Changes to a minibinder against ribosomal RNA large subunit methyltransferase H

The target was bacterial ribosomal RNA large subunit methyltransferase H.

Target sequence: MKFKIVTIGKIKESFISEGIQEYHSRINRYTRLDLFLIKEERMAKGVSEALILQKEGKRILEKVPHDGLWVALERQGQEMSSREHFDFLNNQVELGWKKIYYLIGGPLGLSPEVLNHSDRQLSLSRMTLTHEMSALFLMEQLYRYLNYTAGEKYHK

Starting binder sequence: GEEEEEVKRMINFQIQQLRAAAEEDIEDYIYALENFISMTKKKKKKVKSKRAKKVLKAFEKILKKRLKKARKKLKKKKKKKKKRQ

All structures and effects on binding described here came from a structure prediction model, so they are presumably reasonable estimates, but none was measured.

(1) The first change, Lys73Gln, removed a positive charge from helix 3 of the binder, where the lysine had no steady contact with the target. For this variant, the predicted affinity held steady. The glutamine made no lasting contact either, so the charge probably mattered little to the interface. The starting sequence remained the working design.

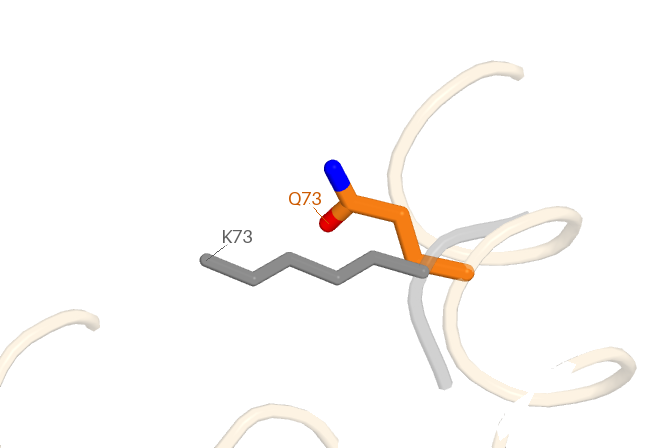
Lys73Gln is shown with the old side chain in gray and the new one in orange, with no target residue (blue in other close-ups) near enough to draw. In every panel, a dashed line is a polar contact in that particular model; the text counts only contacts that most of the models share.

(2) Glu34Ala cut back a side chain on binder helix 2 that formed a salt bridge with target Lys10. Carrying this change, the binder was predicted to fall far short of the working design. It could no longer be placed confidently on the target, and the change was dropped. Alanine has neither the reach nor the charge to pair with a lysine, which suggested that the bridge helped to position helix 2.

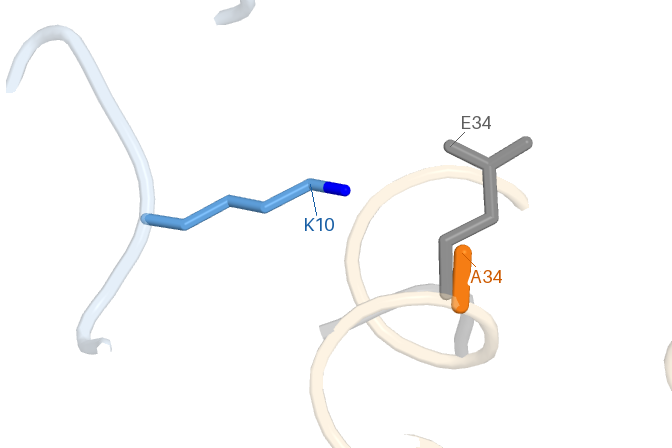
Binder Glu34Ala is shown with target Lys10.

(3) Arg9Tyr altered a residue on binder helix 1 that lay against target Gln21, Glu22 and Ser25 and formed a salt bridge with Glu22. Modelled binding deteriorated sharply, and Arg9 stayed. No reliable bound arrangement emerged. A neutral, rigid ring was probably a poor substitute for a flexible side chain that could both follow the target helix and meet its negative charge.

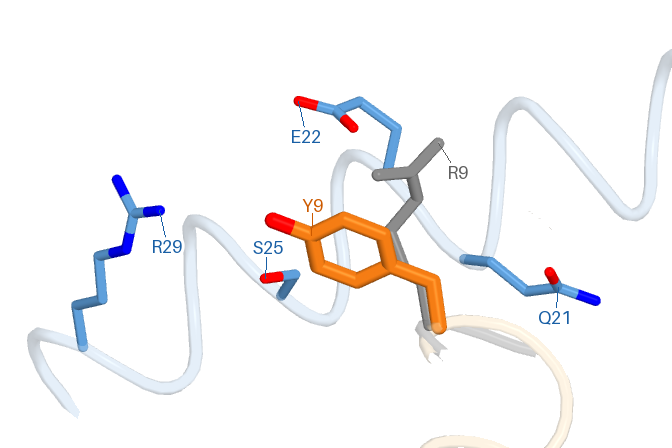
Binder Arg9Tyr is shown with target Gln21, Glu22, Ser25 and Arg29.

(4) Lys43Ile put a branched hydrocarbon on binder helix 2 in place of a lysine paired with target Glu18. The outcome was a predicted loss of binding, so the lysine was kept. Ile43 found no steady partner, and contacts shifted elsewhere. Binder Gln17, Asp28 and Met39 gained packing against target Leu35, Phe36 and Ser14, respectively. Meanwhile binder Arg9 came away from target Gln21, Ala20 left target Phe36, and Gln17 lost its hydrogen bond to target His24. The new packing apparently could not repay these losses and the missing salt bridge.

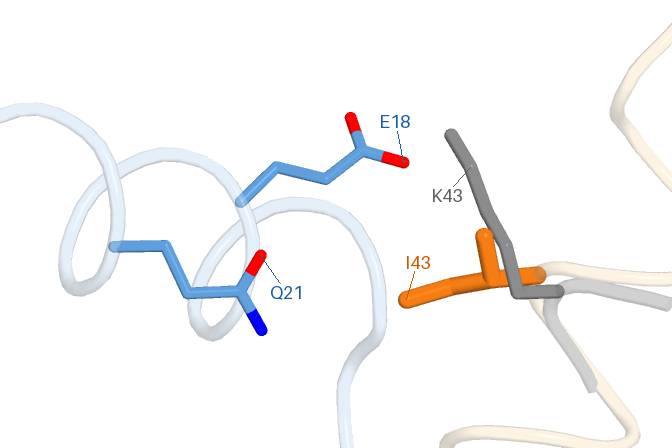
Binder Lys43Ile is shown with target Glu18 and Gln21.

(5) Gln16Ser/Tyr31Met changed two binder helices at once. Gln16, on helix 1, hydrogen-bonded to target His24, Asn28 and Asp34 and to the backbone of Leu33. Tyr31, on helix 2, rested against target Gly9, Lys10, Leu37, Ile38 and Lys39. The binder with both changes was predicted to underperform the working design by a wide margin and was set aside. Its position on the target became uncertain. Serine was plausibly too short for the hydrogen-bond network, and methionine lacked the ring's broad face, but the damage could not be assigned to either alone.

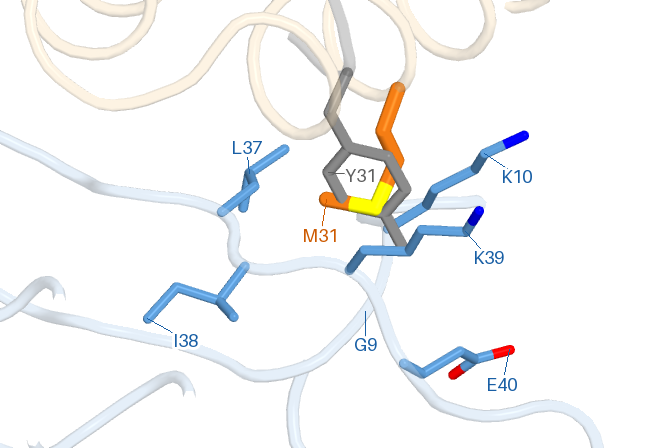
Binder Tyr31Met is shown with target Gly9, Lys10, Leu37, Ile38, Lys39 and Glu40.

(6) Met10Leu exchanged one nonpolar side chain for another on binder helix 1, where the methionine touched target Gln21. In sum, this was a predicted improvement, and the variant became the working design. Leu10 touched the same glutamine, so the contacts alone did not explain the gain. Leucine suits helices and is less flexible than methionine, and it may have provided similar packing with less freedom to lose on binding.

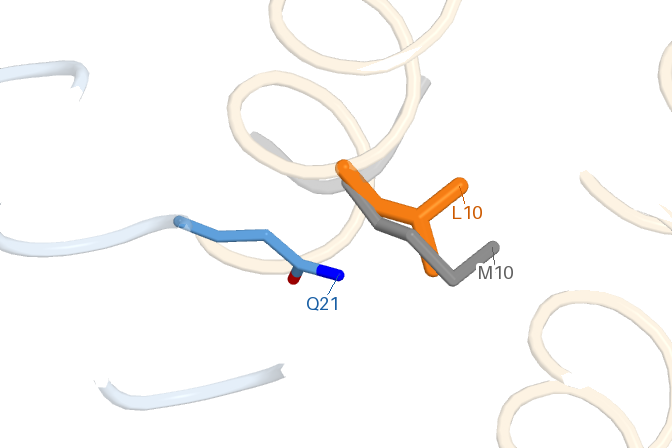
Binder Met10Leu is shown with target Gln21.

(7) Glu24Leu came at the end of binder helix 1, where in the working design the glutamate leaned on target Phe36 and formed a salt bridge with target Lys4. For this variant, the computed affinity improved, and the change was carried forward with Leu10. Leu24 gave up the bridge but stayed against Phe36. A hydrocarbon was probably a better neighbor for that aromatic ring, enough to outweigh the lost charge pair.

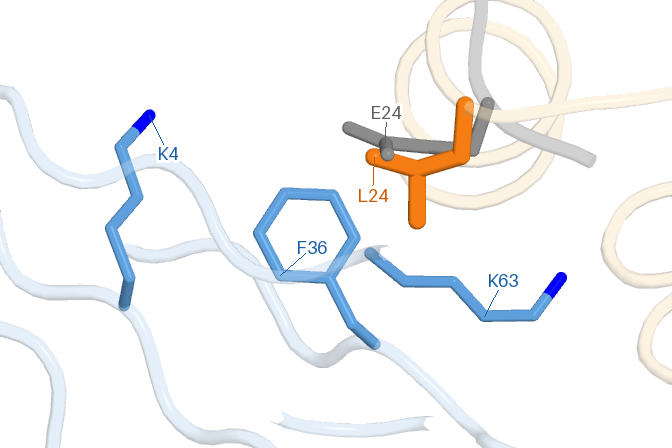
Binder Glu24Leu is shown with target Lys4, Phe36 and Lys63.

(8) Ala20Leu/Lys43Leu enlarged a binder helix 1 alanine that sat against target Asp34 and Phe36, and replaced the helix 2 lysine paired with target Glu18. With these changes, the binder did far worse than the working design in predicted binding, and neither was kept. Leu20 retained contact only with Asp34, Leu43 had no steady partner, and binder Glu6 came close to the like charge of target Glu18. As with Lys43Ile, losing the salt bridge probably hurt. Crowding at position 20 may have added to the cost, although that change was never tried alone.

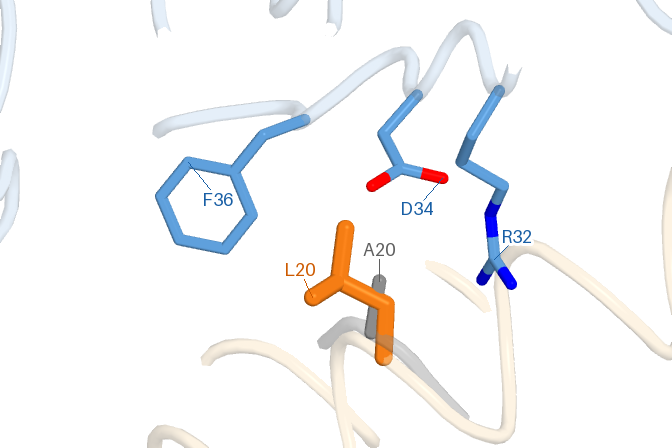
Binder Ala20Leu is shown with target Arg32, Asp34 and Phe36.

(9) Ile30Ala shortened a side chain on binder helix 2 that had no persistent contact with the target. Predicted binding remained comparable, and the working design kept its isoleucine. Ala30 also stayed clear of the target. Neighboring residues on a helix point in different directions, which probably let this position tolerate the change despite lying next to binder Tyr31.

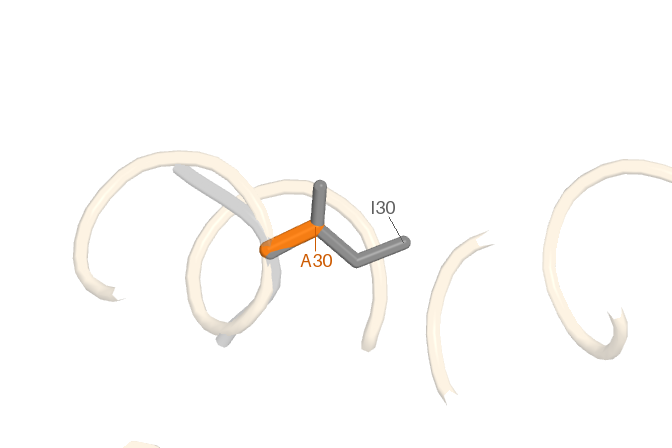
Binder Ile30Ala is shown, with no target residue close enough to draw.

(10) Met39Gln/Lys69Ala combined a change on binder helix 2, where Met39 only grazed target Ile11 and Ser17, with one on helix 3, where Lys69 had no steady target contact. The outcome was a predicted gain in binding, and both changes entered the working design. Gln39 hydrogen-bonded to the backbone of target Ile11 and settled against Ser17, although binder Gln17 lost its packing against target Leu35. Ala69 remained out of contact. The new amide's bond to the target loop was the likelier source of the gain, but no variant separated the two changes.

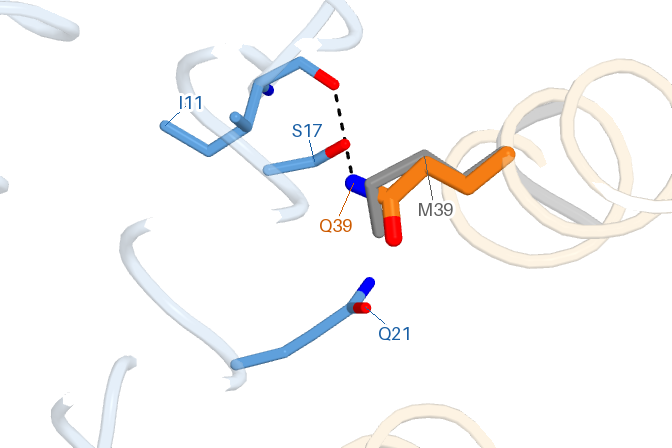
Binder Met39Gln is shown with target Ile11, Ser17 and Gln21.

(11) Phe13Tyr/Glu34His added a hydroxyl to the binder helix 1 ring nestled among target Ile20, Gln21, His24 and Leu35, and replaced the helix 2 glutamate paired with target Lys10. This binder was predicted to underperform the working design and was not carried forward. Tyr13 kept the contacts with the target helix but lost Leu35, and His34 merely brushed Lys10. Binder Tyr31 gained a hydrogen bond to target Glu40. Loss of the salt bridge was a plausible cause, in keeping with Glu34Ala, though a hydroxyl near the nonpolar Leu35 may also have been unfavorable.

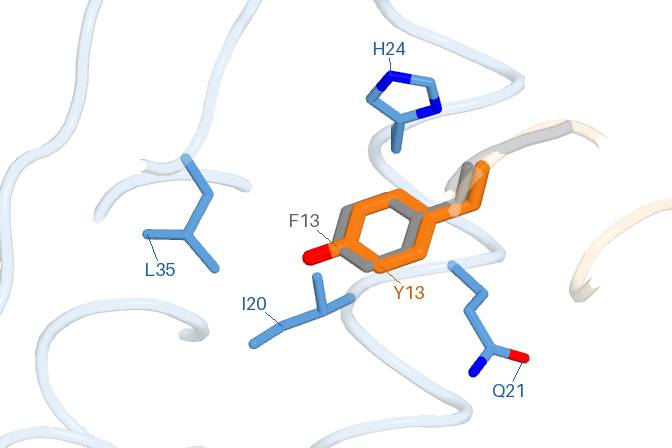
Binder Phe13Tyr is shown with target Ile20, Gln21, His24 and Leu35.

(12) Lys82Ala removed a charge near the far end of binder helix 3, at a position with no steady target contact. Overall, the change was predicted to be neutral, and it was not adopted. The alanine likewise found no partner, and one charge fewer in this lysine-rich stretch presumably made little difference to the target.

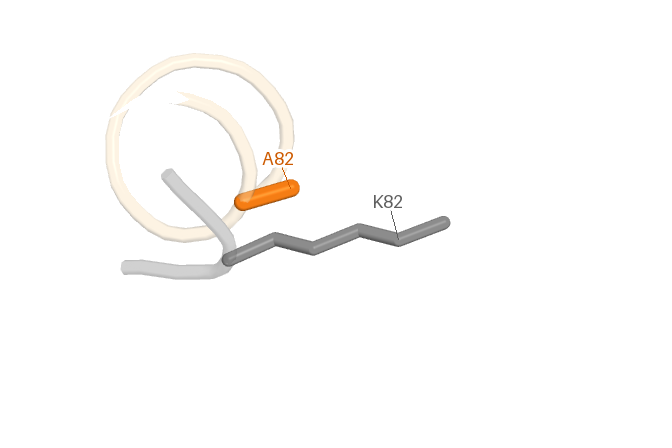
Binder Lys82Ala is shown, with no target residue close enough to draw.

(13) Gln14Thr changed a residue on binder helix 1 that made no lasting contact with the target. For this variant, the predicted affinity declined, so Gln14 stayed. Thr14 did not engage the target either, while binder Gln39 gained hydrogen bonds to target Ser17 and the backbone of Lys12. These contacts did not explain the decline. Threonine branches close to the backbone and favors helices less than glutamine does, so it may have unsettled the stretch carrying binder Phe13, Gln16 and Gln17.

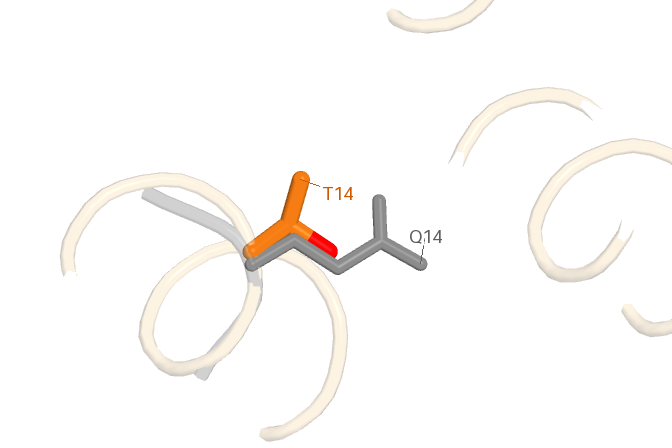
Binder Gln14Thr is shown, with no target residue near enough to appear.

(14) Val55Ile slightly enlarged a nonpolar side chain on binder helix 3 that had no regular contact with the target. Carrying this change, the binder matched the working design in modelled binding, and the valine was retained. Ile55 also stayed out of the interface, and the binder seemed to accommodate the extra carbon easily.

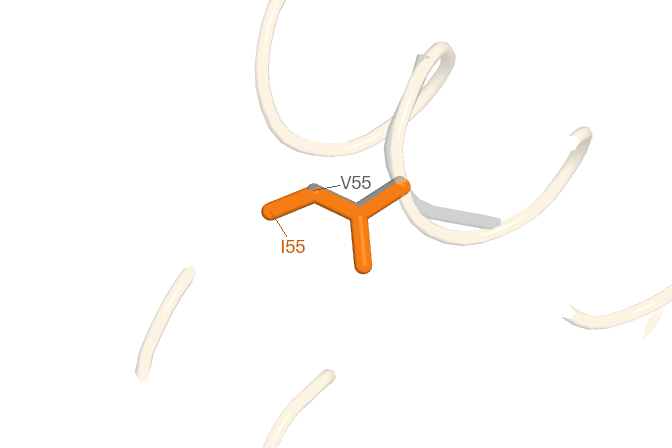
Binder Val55Ile is shown, with no target residue close enough to draw.

(15) Ile26Ala/Lys73Gln trimmed a residue at the start of binder helix 2 and repeated the first variant's change on helix 3. Neither original side chain touched the target consistently. Computed binding remained comparable, and the working design was unchanged. Neither replacement picked up a contact, which fitted the result for Lys73Gln alone and suggested that the bulk of Ile26 contributed little to the interface.

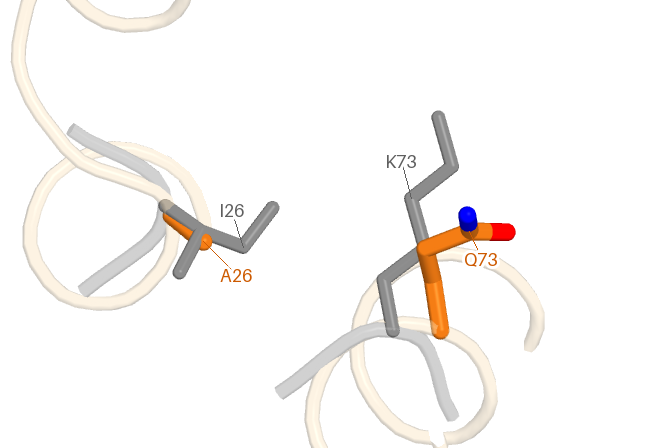
Binder Ile26Ala/Lys73Gln is shown, with no target residue near enough to appear.

(16) Lys78Leu replaced a charged side chain with a nonpolar one on binder helix 3, where the lysine had no steady target partner. The outcome was no real change in predicted binding, and the lysine stayed. Leu78 made no lasting contact, presumably because no target surface lay within its reach.

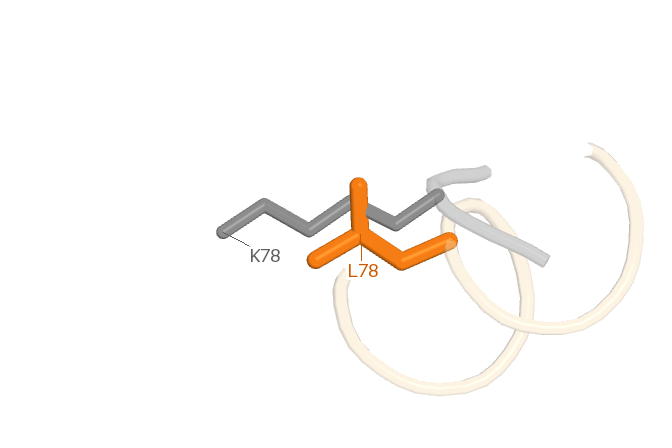
Binder Lys78Leu is shown, with no target residue close enough to draw.

The best design overall was variant 10, which carried Met10Leu/Glu24Leu/Met39Gln/Lys69Ala. It was predicted to bind far better than the starting design, and its interface was modelled with confidence.

Final binder sequence: GEEEEEVKRLINFQIQQLRAAAELDIEDYIYALENFISQTKKKKKKVKSKRAKKVLKAFEKILKKRLKAARKKLKKKKKKKKKRQ

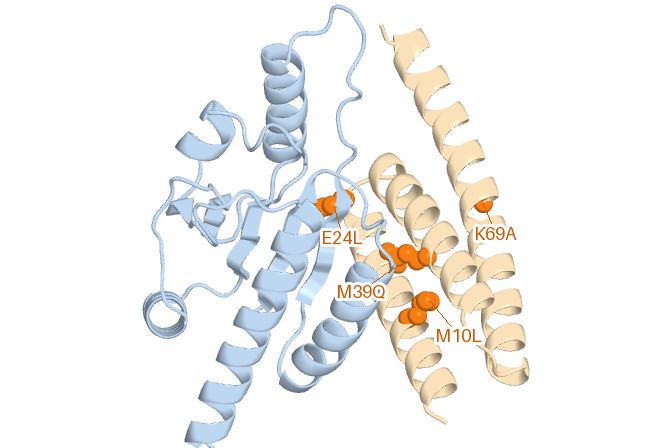
The whole final complex is shown with the target in pale blue, the binder in pale orange and the side chains that differ from the start as orange spheres.

For this target, the predictions favored an interface carried by binder helices 1 and 2. On helix 1, that meant a long, positive side chain at position 9 for target Glu22, leucine at 10 against target Gln21, and leucine in preference to glutamate at 24 against target Phe36. The best design also kept Phe13 between the target's helix and strand, a small Ala20, and Gln16 and Gln17 hydrogen-bonded to target His24 and the strand backbone, although none of these four was changed alone.

On helix 2, the predictions favored a negative charge at position 34 for target Lys10 and a positive one at 43 for target Glu18. Binder Tyr31 supplied broad aromatic packing, while the polar Asn35, Gln39 and Lys42 bonded to the target loop backbone at Ile11 and Lys12. Binder Asp28 and the nearby loop residue Asp25 paired with target Lys63.

The predictions argued against removing the charges at binder positions 9, 34 and 43, placing threonine at 14, or replacing Gln16 and Tyr31 together with smaller residues, and they left extra bulk at 20 suspect. Changes confined to positions 26 and 30 or to helix 3 were tolerated but brought no predicted gain in binding.